# Nanobody variants against shikimate kinase

The target is bacterial shikimate kinase: MTRIVIYGNSGSGKTTLAHSYAAKLKLKYLDLDTITWDAPGVRKKTSESIAALDSFIANHDHWVIEGCYGSIILEAAKSAQELIFLNPGIQTCLENCKARPWEPHKYDSKESQDKNLEMLLNWVTQYETREDEFSLKTHRAIFDSFTGKKVELKTRLEMQNKAGSM

The starting nanobody, numbered sequentially rather than by an antibody scheme: EVQLVESGGGLVQAGGSLRLSCAASGSILNYPIVGWYRQAPGKQRVVVASITSDGITFYSNSVKGRFTISRDNAKNTVYLQMNSLKPEDTAVYYCWLQPKPEEFYWGQGTQVTVSS

Co-folded model of the target and the binder:
């Protein structure tokens, strides 16, 4: 079985690496964002998100799960064979978020996207000082407590090499 | 969609206090992080404070020790108690909700003006 969890800050490259794993190894892909909503703007209870996670795991033998939700990542890690922590540093995460193209299908105007980006960049910079489930502290604790195969990727080159070696 | 309405702003003398409120149209229990940011004229937006669903708080250095964030889940309301106000605290204050790490909802804001 191939069962991989990929996690880290916004802008760390989680989705890119997860898509590469899913395509090359024929894994079922789960973006944790897709199980956190009841409706636009309405967040599920964590217990409901975990129930959806458990259903996905029960229905698929080979998967890659990616996200940043520490409580859900910790649950998914119980079934994972490999845990991949993407931690390229705040500056890289900021650069990746800033490099996103204009997305007219998501935003009413460029001004709306720019205002959301300002909030996102502020959020990204708090990674190392926050203590919630989205923080470095929580993501580090999950990594340290995991007893299976694990790797922390700290640079773009390491992430590229990891994607190339599968 | 949740809607947010801020209130409690106004004009206050330096050293005074204000309590801001942010009423949400729906339950805030499911939002892991809620908070306040502010924007002074011609300045960048800065996060002032945030609080998680389990009570973990964050404060910017400029307000730590003077401001207290709280949430009343039964009333779907987030509060910012602002004490020892300074002229540099003058700004429009916005509450925000963050249902996902990269998605933010915010209200129209409430003006706080601190005169010397």
């Amino acid at each position: 079985m191939t069962r991989i969890v990929i996690y880290g800050n916004s802008g760390s490259g989680k989705t890119t690496l997860a898509h590469s794993y899913a395509a090359k190894l024929k894994l079922k892909y789960l973006d944790l964002d897709t199980i956190t909503w009841d409706a636009p703007g309405v967040r599920k209870k964590t217990s409901e998100s975990i129930a959806a996670l458990d259903s996905f795991i029960a229905n698929h033998d080979h998967w890659v799960i990616e996200g940043c939700y520490g409580s859900i990542i910790l649950e998914a890690a119980k079934s994972a064979q490999e845990l991949i922590f993407l931690n390229p540093g705040i500056q890289t995460c900021l650069e990746n978020c800033k490099a996103r193209p204009w997305e007219p299908h998501k935003y009413d105007s460029k001004e709306s996207q720019d205002k959301n980006l300002e909030m996102l960049l502020n959020w990204v910079t708090q990674y190392e000082t926050r203590e919630d489930e989205f923080s470095l502290k929580t993501h580090r604790a999950i990594f340290d407590s995991f007893t299976g195969k694990k790797v922390e990727l700290k640079t773009r080159l390491e992430m590229q090499n990891k994607a190339g070696s599968m | 969609e949740v809607q947010l309405v801020e209130s409690g702003g106004g004009l206050v003398q330096a050293g005074g206090s204000l309590r801001l409120s942010c009423a949400a149209s729906g339950s805030i229990l499911n939002y892991p992080i809620v908070g306040w940011y502010r924007q002074a004229p011609g300045k960048q937006r800065v996060v002032v404070a945030s609080i998680t669903s389990d009570g973990i708080t964050f404060y910017s250095n400029s307000v730590k020790g003077r401001f207290t964030i709280s949430r009343d889940n039964a009333k779907n309301t987030v509060y910012l108690q602002m004490n020892s106000l300074k002229p540099e605290d003058t700004a429009v204050y916005y509450c925000w909700l963050q249902p996902k790490p990269e998605e933010f909802y915010w209200g129209q804001g409430t003006q706080v003006t601190v005169s010397s």

Nothing here is measured in a lab; every structure and outcome is a computer prediction.

## Lysine 100 to tyrosine, proline 101 to glycine

Are these mutations predicted to undermine the template, the best design so far? Yes, they do. In CDR3, Lys100 rests on the target's Trp37, while Pro101 touches its Cys68, Tyr69 and Phe134 and makes a backbone hydrogen bond to its Trp123. The variant cannot be placed reliably, perhaps because glycine loosens the loop, and the template stays.

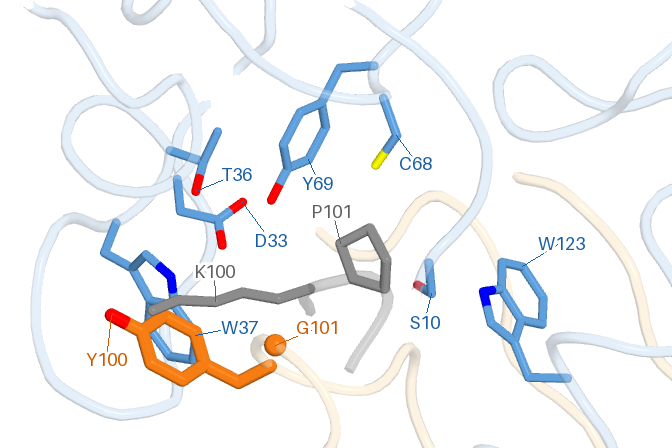
Lysine 100 to tyrosine and proline 101 to glycine, overlaid on the earlier pose near the target's Trp37 and Tyr69, with old side chains gray, new ones orange and target residues blue. The close-ups each come from a single predicted structure, whose polar contacts are dashed; a bond that most other predictions lack is treated as absent in the text.

## Asparagine 30 to lysine, glutamate 102 to phenylalanine

Does this variant enhance, reduce or preserve predicted affinity? It reduces it sharply and is discarded. Asn30 in CDR1 hydrogen-bonds to the backbone of the target's Arg43. Glu102 in CDR3 forms a salt bridge with the target's Arg100 and a hydrogen bond with its Ser10. No dependable pose emerges, but phenylalanine can supply neither of those two bonds, and lysine may be repelled by Arg43.

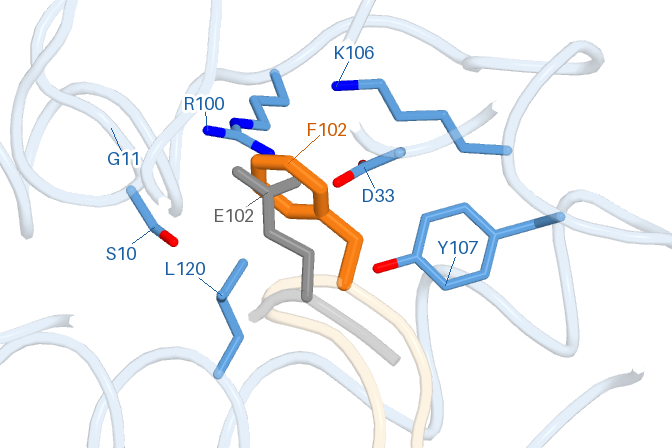
Glutamate 102 to phenylalanine, with the target's Ser10, Arg100 and Leu120.

## Serine 53 to arginine, glutamine 98 to methionine

Is this variant expected to bind better, worse or the same? Far better, and it becomes the template. Ser53 in CDR2 has no lasting contact, whereas arginine reaches the target's Glu133 for a salt bridge and Thr46 for a hydrogen bond, despite nearing the positive Arg43. In CDR3, Met98 keeps glutamine's contact with the target's Trp123 and adds Phe134, a suitable setting for a nonpolar side chain. Either mutation could drive the gain.

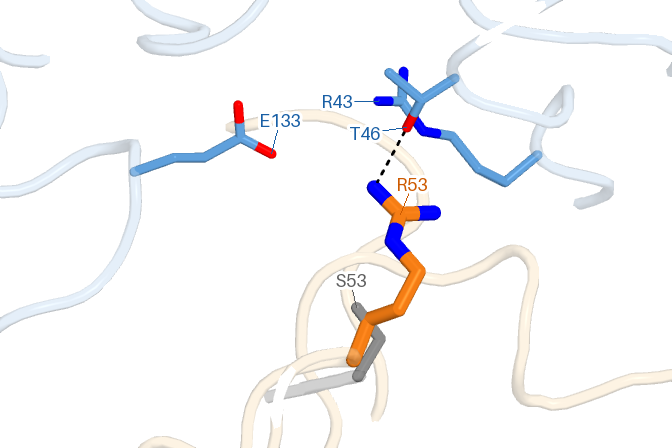
Serine 53 to arginine, with the target's Arg43, Thr46 and Glu133.

## Isoleucine 56 to valine, glutamate 102 to isoleucine

Is this change neutral for predicted binding? No, it is severely detrimental, so the template stands. Ile56 in CDR2 leans on the target's Glu131, and valine is only a carbon shorter. Removing Glu102's charge partnership with the target's Arg100 seems the larger disturbance, though the model finds no trustworthy pose to check.

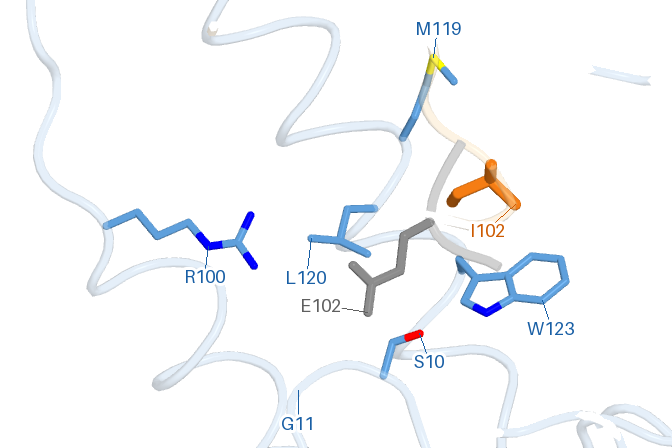
Glutamate 102 to isoleucine, with the target's Ser10, Arg100 and Leu120.

## Lysine 100 to histidine, phenylalanine 104 to leucine

Does this pair weaken the template's modelled binding? Yes, greatly, and it is dropped. Lys100 lies against the target's Asp33 and Trp37. Phe104, also in CDR3, covers the target's helical patch of Met119, Leu120 and Trp123. Leucine may be too small for that hydrophobic surface, but the variant's placement is uncertain and histidine could share the blame.

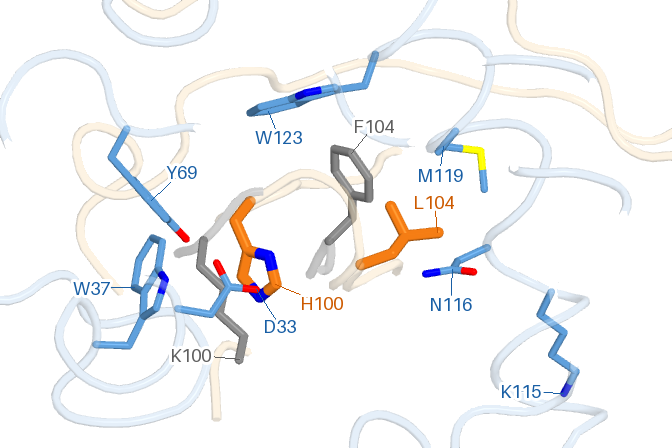
Lysine 100 to histidine and phenylalanine 104 to leucine, with the target's Trp37, Met119 and Trp123.

## Phenylalanine 58 to tyrosine, proline 99 to methionine

Would you class this variant as enhancing, reducing or neutral for predicted affinity? Enhancing, and both mutations carry forward. In CDR2, Tyr58 retains the ring's contacts with the target's Gln126 and Arg130 and adds Thr129. In CDR3, Met99 trades proline's packing on the target's Trp37 and Gly41 for a backbone hydrogen bond with Gly41, plausibly using the amide hydrogen that proline lacks. Their separate contributions are unknown.

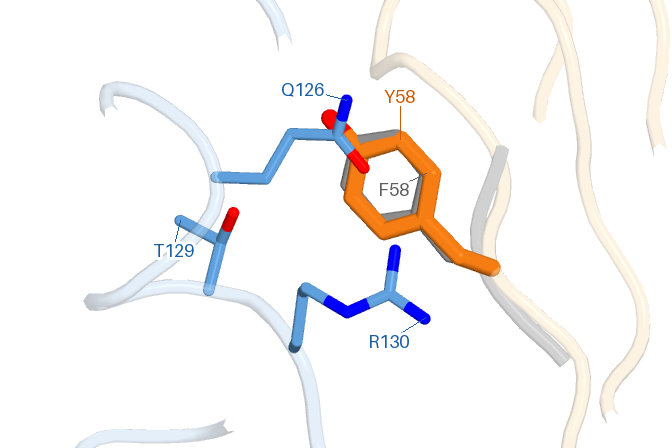
Phenylalanine 58 to tyrosine, with the target's Gln126, Thr129 and Arg130.

## Serine 50 to glycine, proline 101 to alanine

Is modelled binding better, worse or unchanged? Much worse, so neither is kept. Position 50 in CDR2 has no consistent target contact before or after. Pro101 sits against the target's Asp33 and Trp37, which alanine only grazes, along with Tyr69. The contacts do not clearly explain so large a drop; glycine might destabilize CDR2.

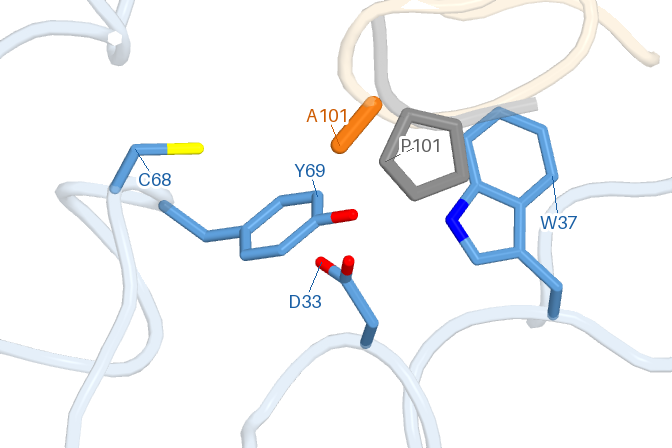
Proline 101 to alanine, with the target's Asp33, Trp37 and Tyr69.

## Proline 32 to isoleucine, proline 101 to alanine

Are these mutations neutral in the prediction? No, they are beneficial and enter the template. Ile32 in CDR1 meets the same target residues as proline, Trp37, Arg43 and Phe134, while Ala101 again makes only glancing contact. The contacts leave the gain unexplained. Alanine is evidently tolerated here, suggesting that Gly50 causes the previous loss or that Ile32 compensates.

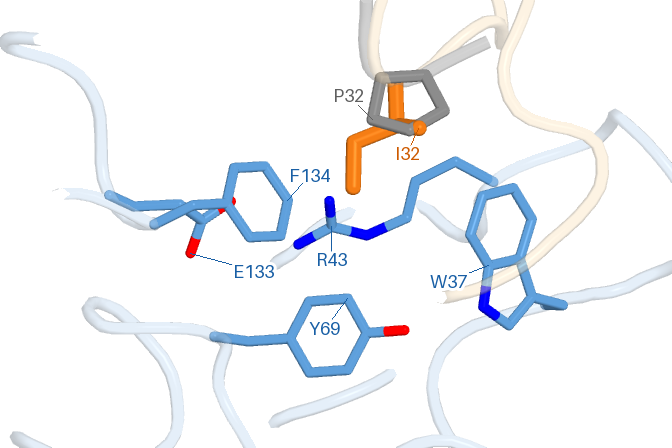
Proline 32 to isoleucine, with the target's Trp37, Arg43 and Phe134.

## Tyrosine 58 to phenylalanine, phenylalanine 104 to isoleucine

Does this variant undermine the template's predicted hold on the target? Yes, badly, and it is set aside without a credible pose. Phenylalanine preserves the ring that Tyr58 lays on the target's Gln126 and Arg130. Isoleucine removes Phe104's broad face from the target's Met119, Leu120 and Trp123, the likelier problem.

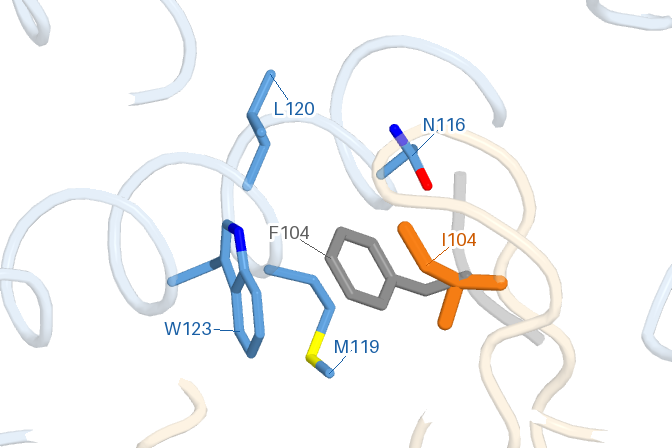
Phenylalanine 104 to isoleucine, overlaid on the earlier pose beside the target's Met119, Leu120 and Trp123.

## Tyrosine 31 to glutamine, tyrosine 58 to leucine

Is the expected affinity enhanced, reduced or unaffected? Reduced, leaving the template in place. Tyr31 in CDR1 rests on the target's Gly41, whereas glutamine merely brushes Val42, and neighboring Ile32 loses the target's Trp37 and Arg43. Leu58 touches the target's Gln126 and Thr129 but misses Arg130. Losing either ring may loosen the fit.

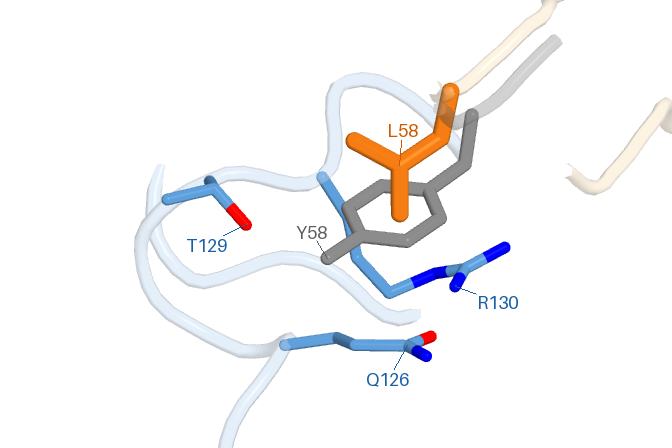
Tyrosine 58 to leucine, with the target's Gln126, Thr129 and Arg130.

## Isoleucine 33 to methionine, glutamate 102 to serine

Should this variant bind better, worse or the same, according to the model? Far worse, and it is rejected. Met33 in CDR1 keeps isoleucine's contacts with the target's Trp123 and Phe134 and adds Asp132. Ser102 preserves hydrogen bonds to the target's Ser10 and Asn116 but loses the Arg100 salt bridge and the packing on Ser10 and Leu120. Glutamate's charge and reach probably matter, although this variant does not isolate them.

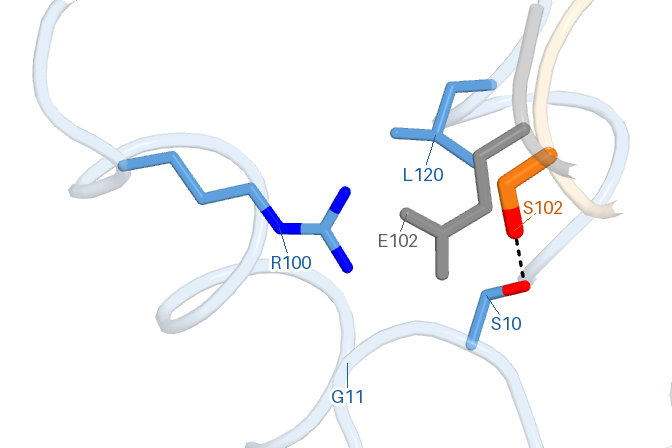
Glutamate 102 to serine, with the target's Ser10, Arg100 and Leu120.

## Tyrosine 58 to proline, phenylalanine 104 to proline

Is this pair neutral for computed binding? No, it is highly detrimental and goes no further. It removes one ring from the target's Gln126 and Arg130 and another from its hydrophobic patch. Proline may also distort the backbone, through which Phe104 hydrogen-bonds to the target's Asn116. The resulting pose is too uncertain to interpret.

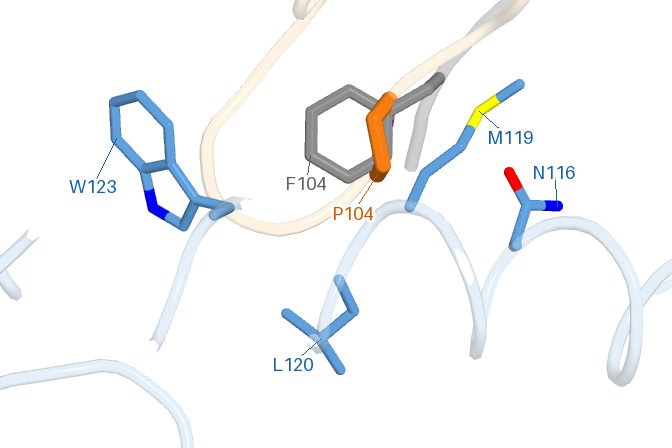
Phenylalanine 104 to proline, with the target's Asn116, Met119 and Trp123.

## Tyrosine 31 to valine, lysine 100 to phenylalanine

Are these mutations expected to undercut the template? Yes, heavily, so it remains unchanged. Valine shortens the side chain resting on the target's Gly41, and phenylalanine replaces the flexible, charged lysine on its Trp37. With no reliable placement, the cause is unclear, though a ring at position 100 again accompanies a loss.

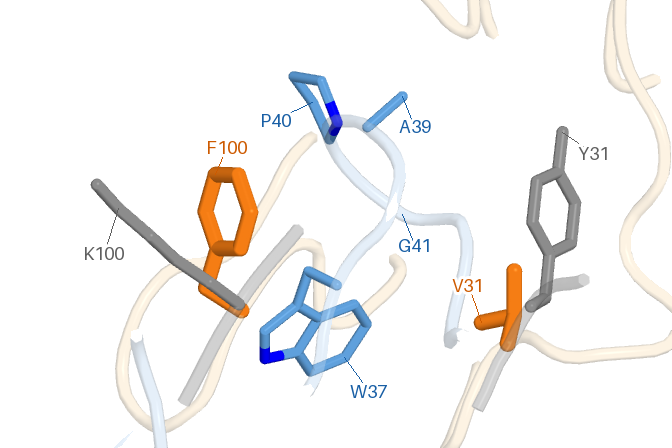
Tyrosine 31 to valine and lysine 100 to phenylalanine, with the target's Trp37, Pro40 and Gly41.

## Isoleucine 32 to aspartate

Does this mutation enhance, reduce or preserve predicted affinity? It enhances it and joins the template. Asp32 still touches the target's Trp37 and Arg43 and now forms a salt bridge with Arg43. It gives up the target's Phe134, which Met98 picks up. The new charge pair apparently outweighs any repulsion from the target's nearby Glu133.

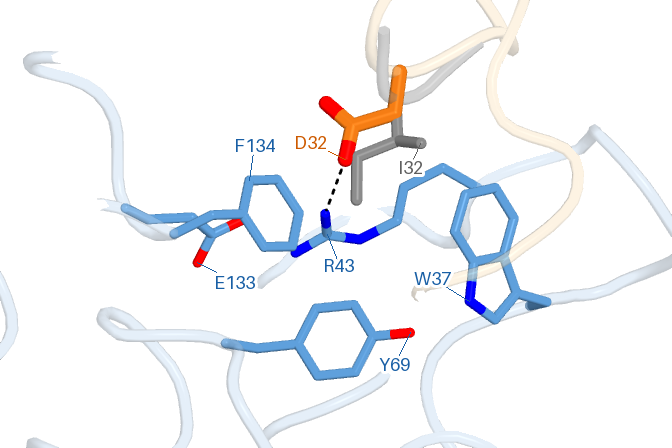
Isoleucine 32 to aspartate, with the target's Trp37, Arg43 and Glu133.

## Threonine 52 to glycine, tyrosine 58 to phenylalanine

Is predicted binding better, worse or the same? About the same, and the template is retained. Gly52 in CDR2 loses threonine's contact with the target's Asp132, while Phe58 keeps the target's Gln126 and Arg130 but loses Thr129. Both lost contacts seem dispensable, which points toward Ile104 in the earlier variant that restored Phe58.

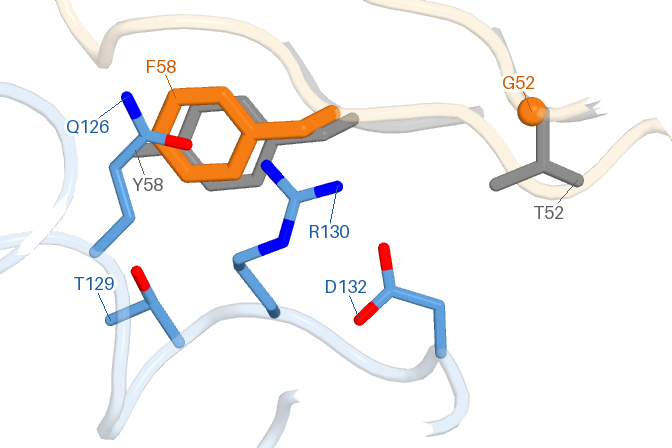
Threonine 52 to glycine and tyrosine 58 to phenylalanine, with the target's Gln126, Thr129, Arg130 and Asp132.

## What the target wants from a binder

The best design carries Asp32, Arg53, Tyr58, Met98, Met99 and Ala101, and is predicted to bind far better than the start, with a confidently modelled interface: EVQLVESGGGLVQAGGSLRLSCAASGSILNYDIVGWYRQAPGKQRVVVASITRDGITYYSNSVKGRFTISRDNAKNTVYLQMNSLKPEDTAVYYCWLMMKAEEFYWGQGTQVTVSS

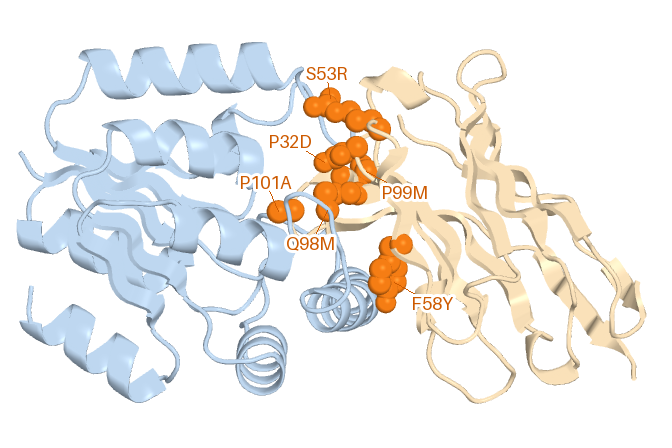
The final complex, with the target pale blue, the binder pale orange and side chains that differ from the start as orange spheres.

The predictions favor a hydrophobic core, with the binder's Phe104 on the target's Met119, Leu120 and Trp123, and its Met98 against Trp37, Trp123 and Phe134. Around that core they favor complementary charges: Glu102 for the target's Arg100, and Asp32 for its Arg43. The binder's Arg53 ends up hydrogen-bonding to the target's backbone at Arg43 and Lys44, Met99 pairs backbones with Gly41, and Ser50 hydrogen-bonds to Arg130. Either aromatic ring tried at binder position 58 appears to serve.

The predictions disfavor removing the binder's charge at 102, shrinking Phe104, putting rings at 100, replacing Tyr31, and placing glycine at 50 or 101. Each of these cautions is an inference from variants with paired mutations.